# Side-chain swaps in a minibinder against a bacterial pleckstrin homology domain

The binder covers a surface of β-strands and adjoining loops on a bacterial pleckstrin homology domain-containing protein from Peptostreptococcaceae. Exposed hydrophobic side chains mix there with polar groups and several lysines. The structures and binding effects described here, however plausible, are computed rather than measured.

Target sequence: MFGFGKRKSKEVVPVGLKDLNKKEIEIHNLLQEKVKDYLLDDEAVYQEGRLMKTSYFATNKRIITIFAASNKLRGVQVNSYYYSNMVGVKYNEGLSKKLNYDIITIDLKGTIEKLTIQLPAEVTREMYKTISEYISVNNI

Starting binder sequence: SKRERQLIMMEMMQKAQQESALLLVAVHEAREAGDEERASRLQAQLRATERQLAELDKADDAAD

Modelled complex:
């Protein structure tokens, strides 16, 4: 199935991209196509966004991050953070005084390394719900 | 090599981006706890990380 499966009537900039300039939006759109090469069977993207050269894709299985600073996409690194490897998730509201951006902080199994996601509040909240759902249901 | 340096710079940017988000949360938590000395130290670290990101971003754009 395609990403969210939702059809939009107009070419509206997704909320997770709303504050990006045209170059950053173009890069994310190319990465949106590229991420399809890495999706598993029956895997779908539920939410997406981009900040500071990193694009985030929340699926039904993992958070995928792709760092890319150029639309030429030379040698990008694709990182996967499966929900089964997450031990805790924290949500902070209103930390960006210039933008209405929230932050998710995720603790990972077997390391003190953390994953952070900082995006516009609406999409960050939906990502938090997705992460929380799959962590709590699958870890008991 | 040039490719190796580019890959190192990308890794540095990714790590700095993650660190800046962690510092933003840490500054907030210190202020909520009333620990203004710790918040001030963390804020200084955050500003330094943001400057590093700006420098790395400029270098990446120049290579583009």
């Amino acid at each position: 199935m395609f990403g969210f499966g939702k059809r939009k009537s107009k070419e509206v900039v997704p909320v997770g991209l709303k504050d990006l300039n045209k170059k950053e939006i173009e890069i994310h759109n190319l990465l949106q196509e590229k991420v399809k090469d890495y999706l598993l069977d029956d895997e779908a993207v539920y939410q997406e966004g981009r900040l500071m050269k990193t694009s985030y894709f929340a699926t039904n299985k993992r958070i995928i991050t792709i760092f890319a600073a150029s639309n030429k996409l030379r040698g990008v690194q694709v990182n996967s953070y499966y929900y089964s490897n997450m031990v805790g998730v924290k949500y902070n509201e209103g930390l960006s005084k210039k933008l209405n951006y929230d932050i998710i902080t995720i603790d990972l199994k077997g390391t003190i390394e953390k994953l952070t996601i900082q995006l516009p509040a609406e999409v960050t909240r939906e990502m938090y719900k997705t992460i929380s759902e799959y962590i709590s249901v699958n870890n008991i | 090599s040039k490719r190796e340096r580019q890959l190192i710079m990308m890794e540095m940017m990714q790590k700095a981006q993650q660190e800046s988000a962690l510092l933003l949360v840490a500054v907030h938590e210190a202020r909520e706890a009333g620990d203004e000395e710790r918040a001030s130290r963390l804020q200084a670290q955050l500003r330094a990380t943001e400057r590093q990101l700006a420098e790395l971003d400029k270098a990446d754009d120049a290579a583009d």

The 64-residue binder makes most of its contacts through its first helix, which runs from target F67 past M52 and T116 to I103 and L95. Aspartates in its second helix and tail pair with target K53 and K23. Every swap is in the binder, and each candidate is built on and compared with the current lead, initially the starting design.

## Q18→N

The predicted affinity conferred by Q18→N exceeds that of the starting design. Midway along the first helix, glutamine hydrogen-bonds to the side chain and backbone of target T116. Asparagine keeps these bonds and adds the backbone of target K114, suggesting that the shorter amide fits this stretch better. Binder M10 also gains contact with target G75, and binder D61 with target K53. The swap is carried forward.

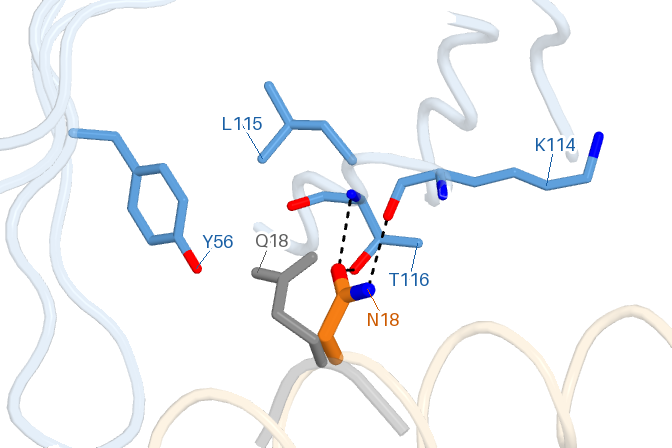
Q18→N beside target K114, L115 and T116, with the old side chain gray, the new one orange and target residues blue. In every panel, a dashed line is a polar contact in that particular model; some don't hold up in repeat predictions, and the text doesn't count them.

## M10→I and V25→R

Together, M10→I and V25→R greatly weaken predicted binding. In the current lead, binder M10 lies against target F67, G75 and V76, and binder V25 against target N92, L95 and I103. The candidate has no reliable bound arrangement. A long, charged arginine may suit the largely nonpolar site poorly, but either swap could be responsible, and both are dropped.

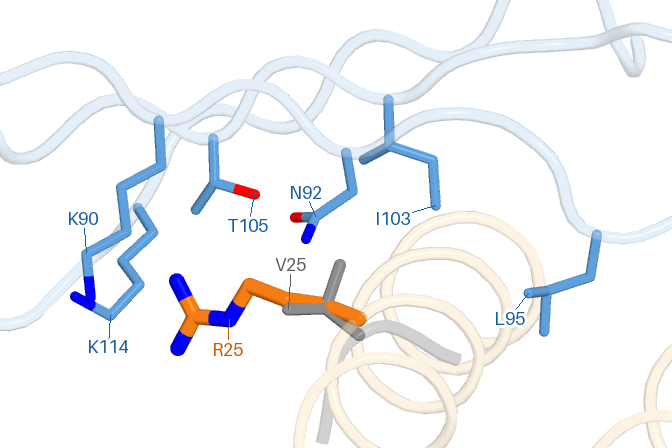
V25→R with target K90, N92, L95 and I103.

## R3→Q, E11→Y and V25→T

For R3→Q, E11→Y and V25→T, predicted binding is lower. Binder positions 3 and 11 lose their marginal contacts, and binder M10 leaves target G75. Threonine still meets target N92, L95 and I103, but replaces a methyl with a hydroxyl that may be costly to bury. None of the swaps is kept.

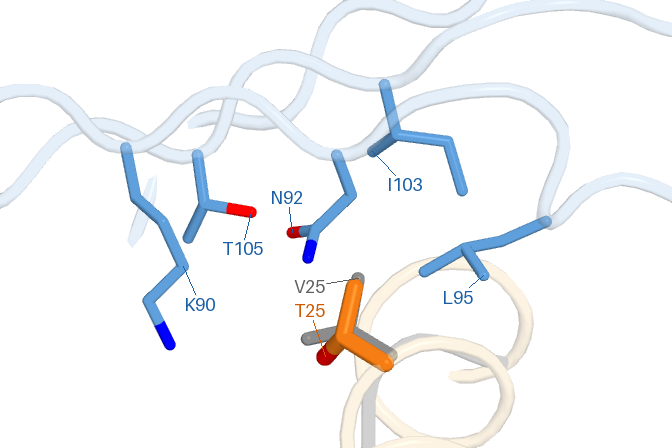
V25→T with target N92, L95 and I103.

## Q17→T and L24→R

The modelled grip of the Q17→T, L24→R variant tightens. Threonine stays against target M52 but gives up hydrogen bonds to target L51, T54 and Y56. Arginine retains leucine's contact with target I103, trades target L95 for L17, and hydrogen-bonds to target Q118. Its nonpolar stem and polar tip plausibly suit this mixed surface, although the swaps are not tested separately. Both enter the current lead.

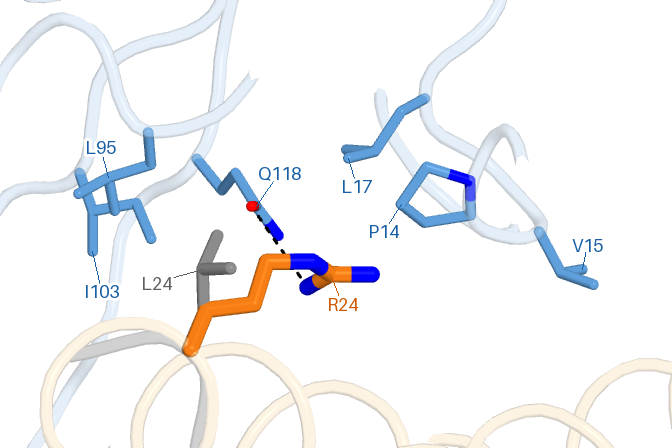
L24→R near target L17, I103 and Q118, with the old binder laid onto the new pose.

## T17→R

The computed affinity conferred by T17→R falls far below that of the current lead. Arginine keeps target M52 and restores hydrogen bonds to target T54 and Y56, while the second helix loses contacts between binder E50 and target P14 and between binder D57 and target M52. The added bonds may not repay the cost of accommodating a large, charged group. Threonine stays.

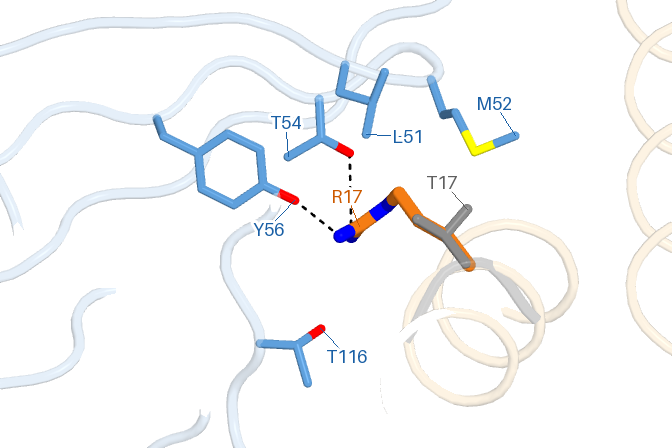
T17→R with target M52, T54 and Y56.

## V25→W and E50→L

Combining V25→W with E50→L sharply weakens predicted binding. Valine sits against target N92 and I103, and the second-helix glutamate against target P14, but their replacements cannot be placed with confidence. Tryptophan may simply be too large, though its effect is not isolated. Both swaps are discarded.

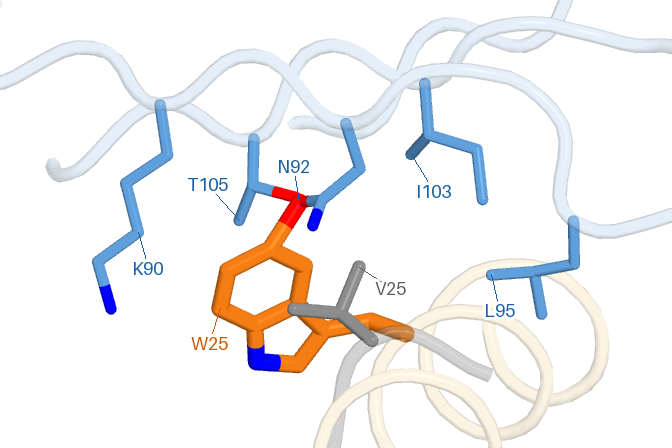
V25→W with target N92, I103 and T105.

## T17→S, R31→I and L53→K

For T17→S, R31→I and L53→K, expected binding is much lower. Binder T17 and L53 approach target M52 from different helices, while binder R31 has no lasting partner. No dependable complex emerges, so a loss of nonpolar cover around the methionine is only a possible explanation. The current lead stands.

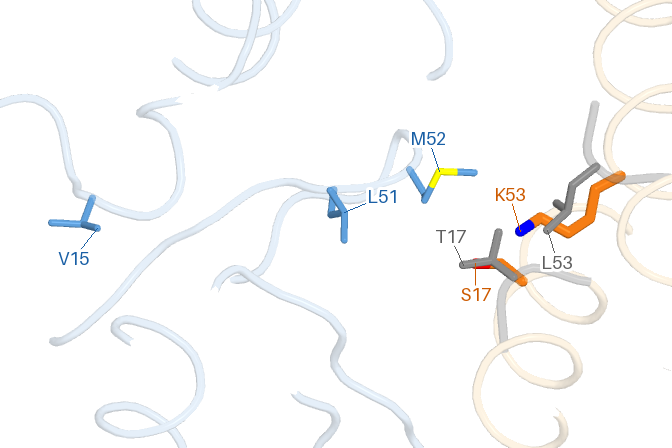
T17→S and L53→K with target V15, L51 and M52.

## V25→T

The predicted grip of the V25→T variant loosens greatly. Valine contacts target N92 and I103, whereas the variant finds no convincing position on the target and is dropped. Because the side chains are nearly the same size, this lone swap points to polarity as the problem. The earlier candidate containing it also lost ground, though less and in a different background.

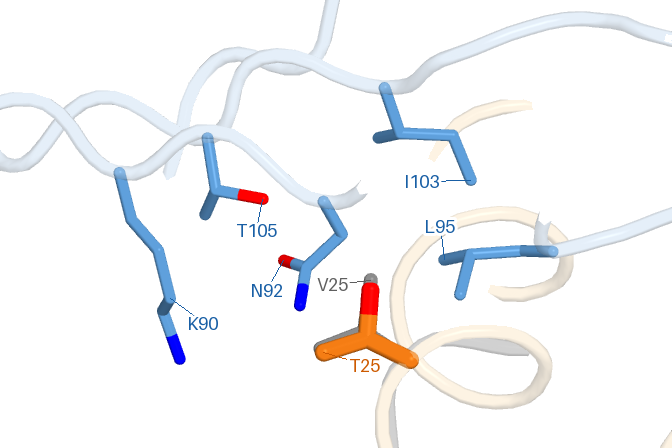
V25→T beside target N92, L95, I103 and T105.

## A21→Y and H28→Q

The modelled affinity conferred by A21→Y and H28→Q trails that of the current lead by a wide margin. Binder A21 rests against target I103 and T116, and binder H28 against target L95. The candidate's binding geometry is uncertain. Tyrosine could crowd a close approach that alanine allows, but losing the histidine ring may also matter. Neither swap is retained.

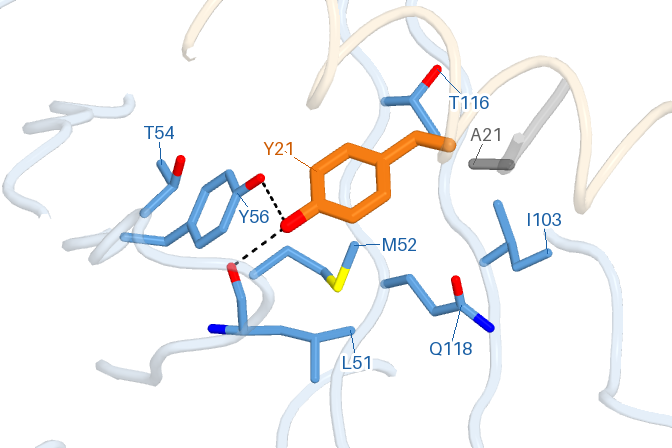
A21→Y with target Y56, I103, T116 and Q118.

## M13→F and E29→A

M13→F with E29→A weakens predicted binding. Phenylalanine keeps methionine's contacts with target K53 and F67 and adds target M52, which binder D57 no longer touches. Alanine removes a salt bridge to target K90. The lost charge pair may outweigh the added packing, or the rigid ring may fit less well. The pair is set aside.

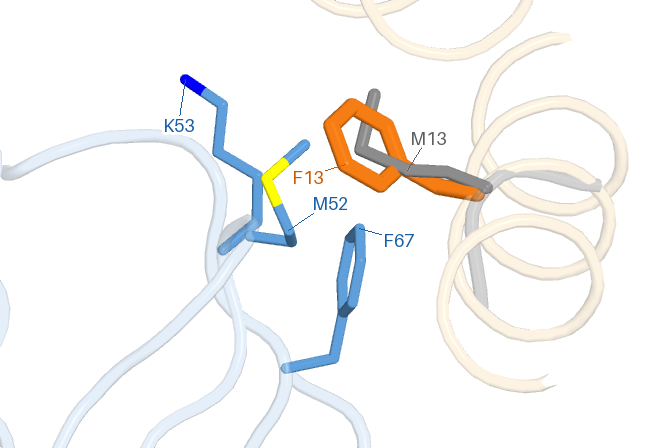
M13→F with target M52, K53 and F67.

## L22→F and R47→K

For L22→F and R47→K, computed binding is far lower. Binder L22 lies over target K114 and T116, while binder R47 makes no persistent contact. That makes the bulkier ring the likelier cause, but the candidate yields no trustworthy complex in which to check. Both swaps are dropped.

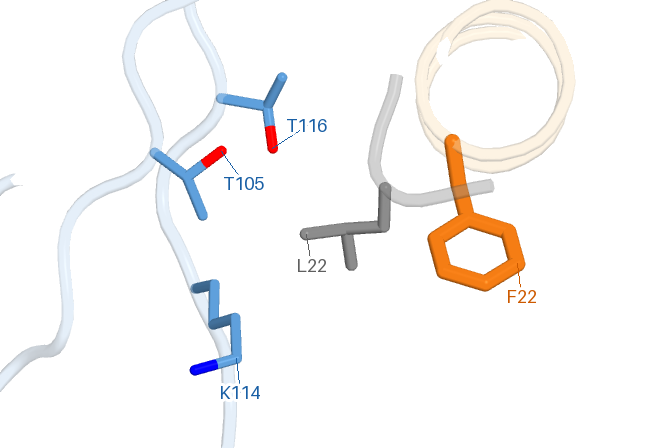
L22→F with target T105, K114 and T116.

## V25→I, E50→Q and A63→L

The modelled grip of the V25→I, E50→Q, A63→L variant tightens. Isoleucine offers target N92 and I103 a little more hydrocarbon while keeping valine's branched shape. Glutamine stays on target P14 and adds a hydrogen bond to the backbone of target V15, and leucine finds no regular partner. Elsewhere, binder D61 pairs with target K23, while binder L22 leaves target K114 and binder R24 leaves target I103. Credit cannot be divided among the swaps, and all are carried forward.

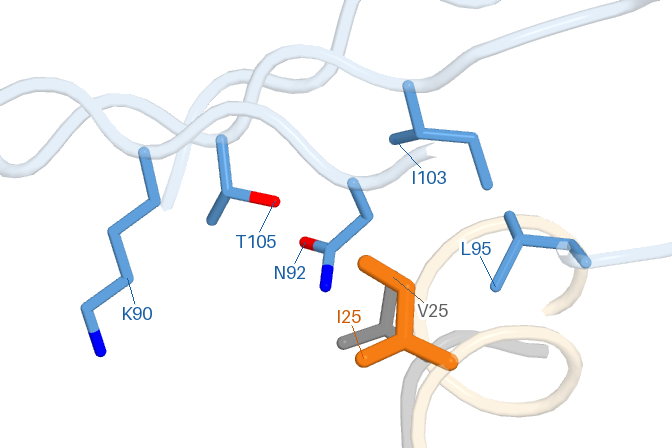
V25→I with target N92, L95 and I103.

## L53→R, D60→N and D64→Q

The predicted affinity conferred by L53→R, D60→N and D64→Q lags far behind that of the current lead. Arginine keeps target M52 but loses target V15, and the neutral amides give up salt bridges to target K53 and K23. Binder R24 also loses target L17 and L95. Making this region more positive probably suits the target's lysines poorly, and the swaps are not kept.

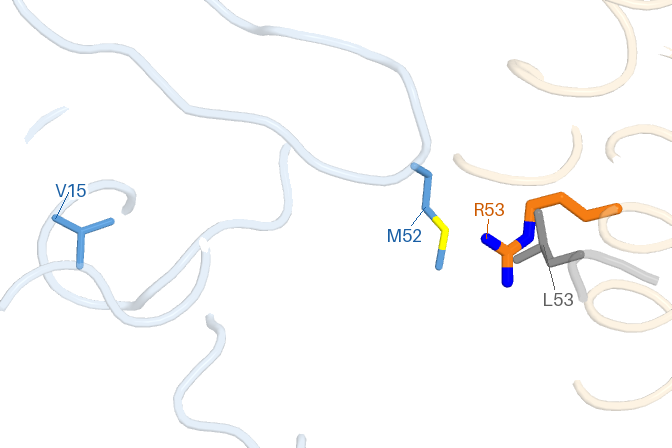
L53→R with target V15 and M52.

## A21→K, Q50→V and D57→E

A21→K, Q50→V and D57→E are predicted to weaken binding severely. The binder sits differently, with lysine hydrogen-bonding to target T54, Y56 and Q118 in place of alanine's packing against target I103 and T116. Valine loses target P14 and V15, and glutamate keeps the bridge to target K53 but approaches the like-charged target E24. The shift is consistent with limited room at binder position 21, without proving it. The current lead is unchanged.

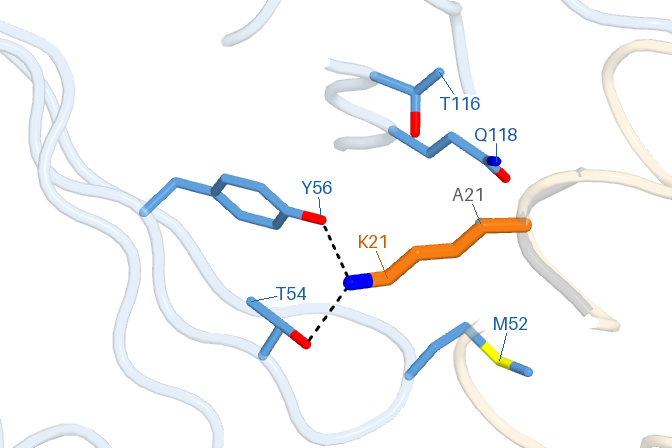
A21→K near target T54, Y56 and Q118, with the old binder laid onto the new pose.

## H28→R, Q50→Y and D57→W

For H28→R, Q50→Y and D57→W, predicted binding is roughly steady. Arginine keeps target L95 and bonds to the backbone of target E93. Tyrosine lies against target P14 and L17, and tryptophan spreads over target V15, G16, E24, M52 and K53. These gains may be offset by losses that include the hydrogen bond to target V15 and the salt bridge made by binder D57. The swaps are not adopted.

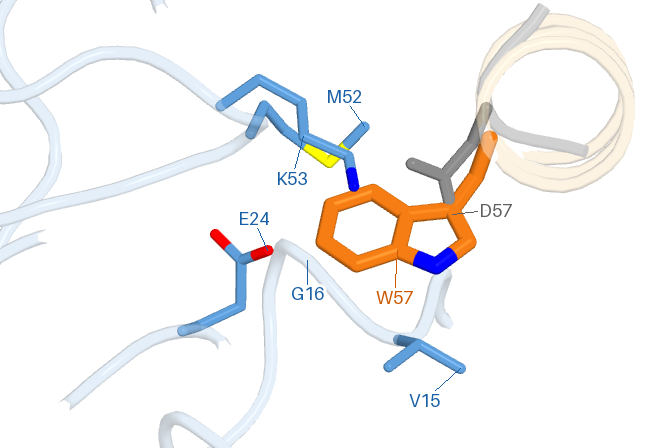
D57→W with target V15, E24, M52 and K53.

## D60→N and D61→I

The computed grip of the D60→N, D61→I variant neither tightens nor loosens appreciably. Late in the second helix, both aspartates pair with target K53, and binder D61 also with target K23. Asparagine instead rests on target A69, and isoleucine only grazes target K53. These salt bridges appear to contribute little net benefit, perhaps because water competes for the charges. The current lead remains.

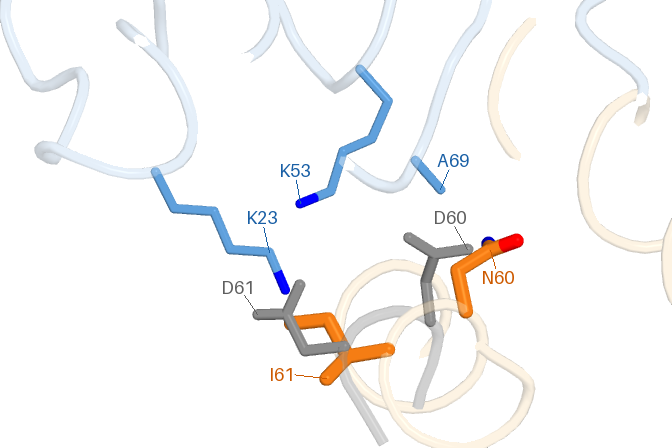
D60→N and D61→I with target K23, K53 and A69.

## R24→L, A48→E and Q50→E

The expected affinity conferred by R24→L, A48→E and Q50→E falls far short of that of the current lead. Leucine touches target L95 and I103 but cannot make arginine's hydrogen bond to target Q118. Neither glutamate engages the target, so glutamine's contacts with target P14 and V15 disappear. The result fits a role for binder R24, Q50 or both, and the swaps are discarded.

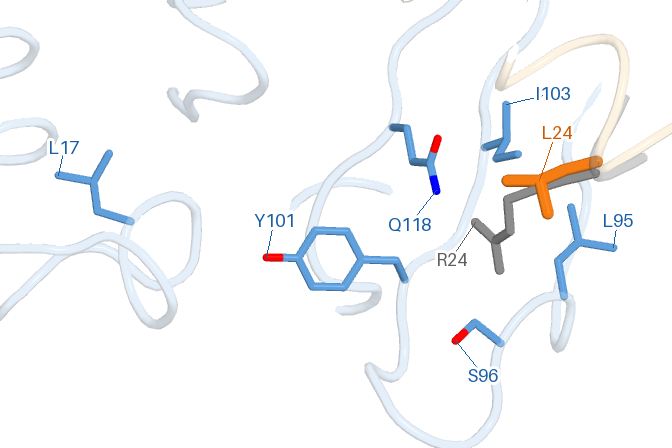
R24→L with target L17, L95, I103 and Q118.

## N18→L

N18→L drastically weakens predicted binding. Leucine is close to asparagine in size but its side chain cannot hydrogen-bond to target K114 or T116, and the variant has no well-defined placement. The amide probably helps fix the helix against the target backbone. Asparagine stays.

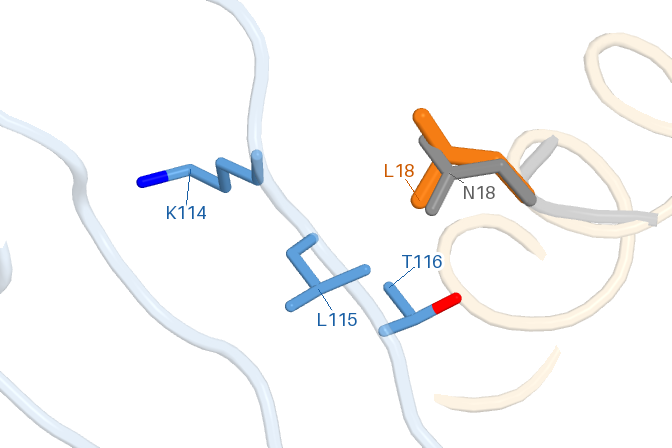
N18→L near target K114, L115 and T116, with the variant laid onto the earlier design's pose.

## D60→L

For D60→L, predicted binding is higher. Leucine exchanges a salt bridge to target K53 for packing against target K53, F67 and A69. Covering this nonpolar patch plausibly explains the gain, which the earlier candidate with polar asparagine here did not show. The improvement comes even though binder Q50 loses its bond to target V15 and binder D61 nears the like-charged target E24. The swap is kept.

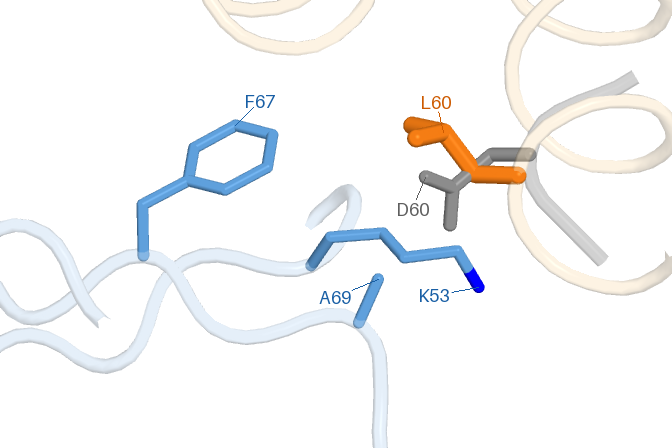
D60→L with target K53, F67 and A69.

## Q17→T, Q18→N, L24→R, V25→I, E50→Q, D60→L and A63→L

The best design overall carries these seven swaps. Its predicted binding is far better than that of the starting design, and its interface is modelled with confidence.

Final binder sequence: SKRERQLIMMEMMQKATNESALLRIAVHEAREAGDEERASRLQAQLRATQRQLAELDKALDALD

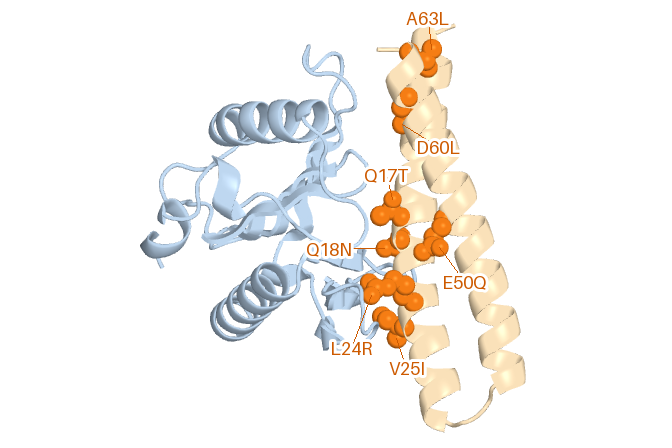
The whole final complex, with the target pale blue, the binder pale orange and side chains that differ from the start as orange spheres.

The predictions favor a first helix anchored by a short hydrogen-bonding amide at binder position 18, facing target K114 and T116, and a medium, branched hydrophobe at 25, facing target N92 and I103. They also favor compact threonine over arginine at 17. With less certainty, because the evidence comes from combined swaps, they favor alanine at 21, leucine at 22 and an arginine at 24 that reaches target Q118. Binder M10, M13 and H28 complete this face.

On the second helix, the predictions favor leucine at 60 against target K53, F67 and A69. The best design also keeps leucine at 53 on target M52, and acidic residues near target K23 and K53. Choices to avoid are a nonpolar replacement at 18, a polar residue at 25 and, more tentatively, bulky groups at 21, 22 or 25 and a more positive C-terminal region. On this surface, matching size and polarity appears to matter more than adding contacts.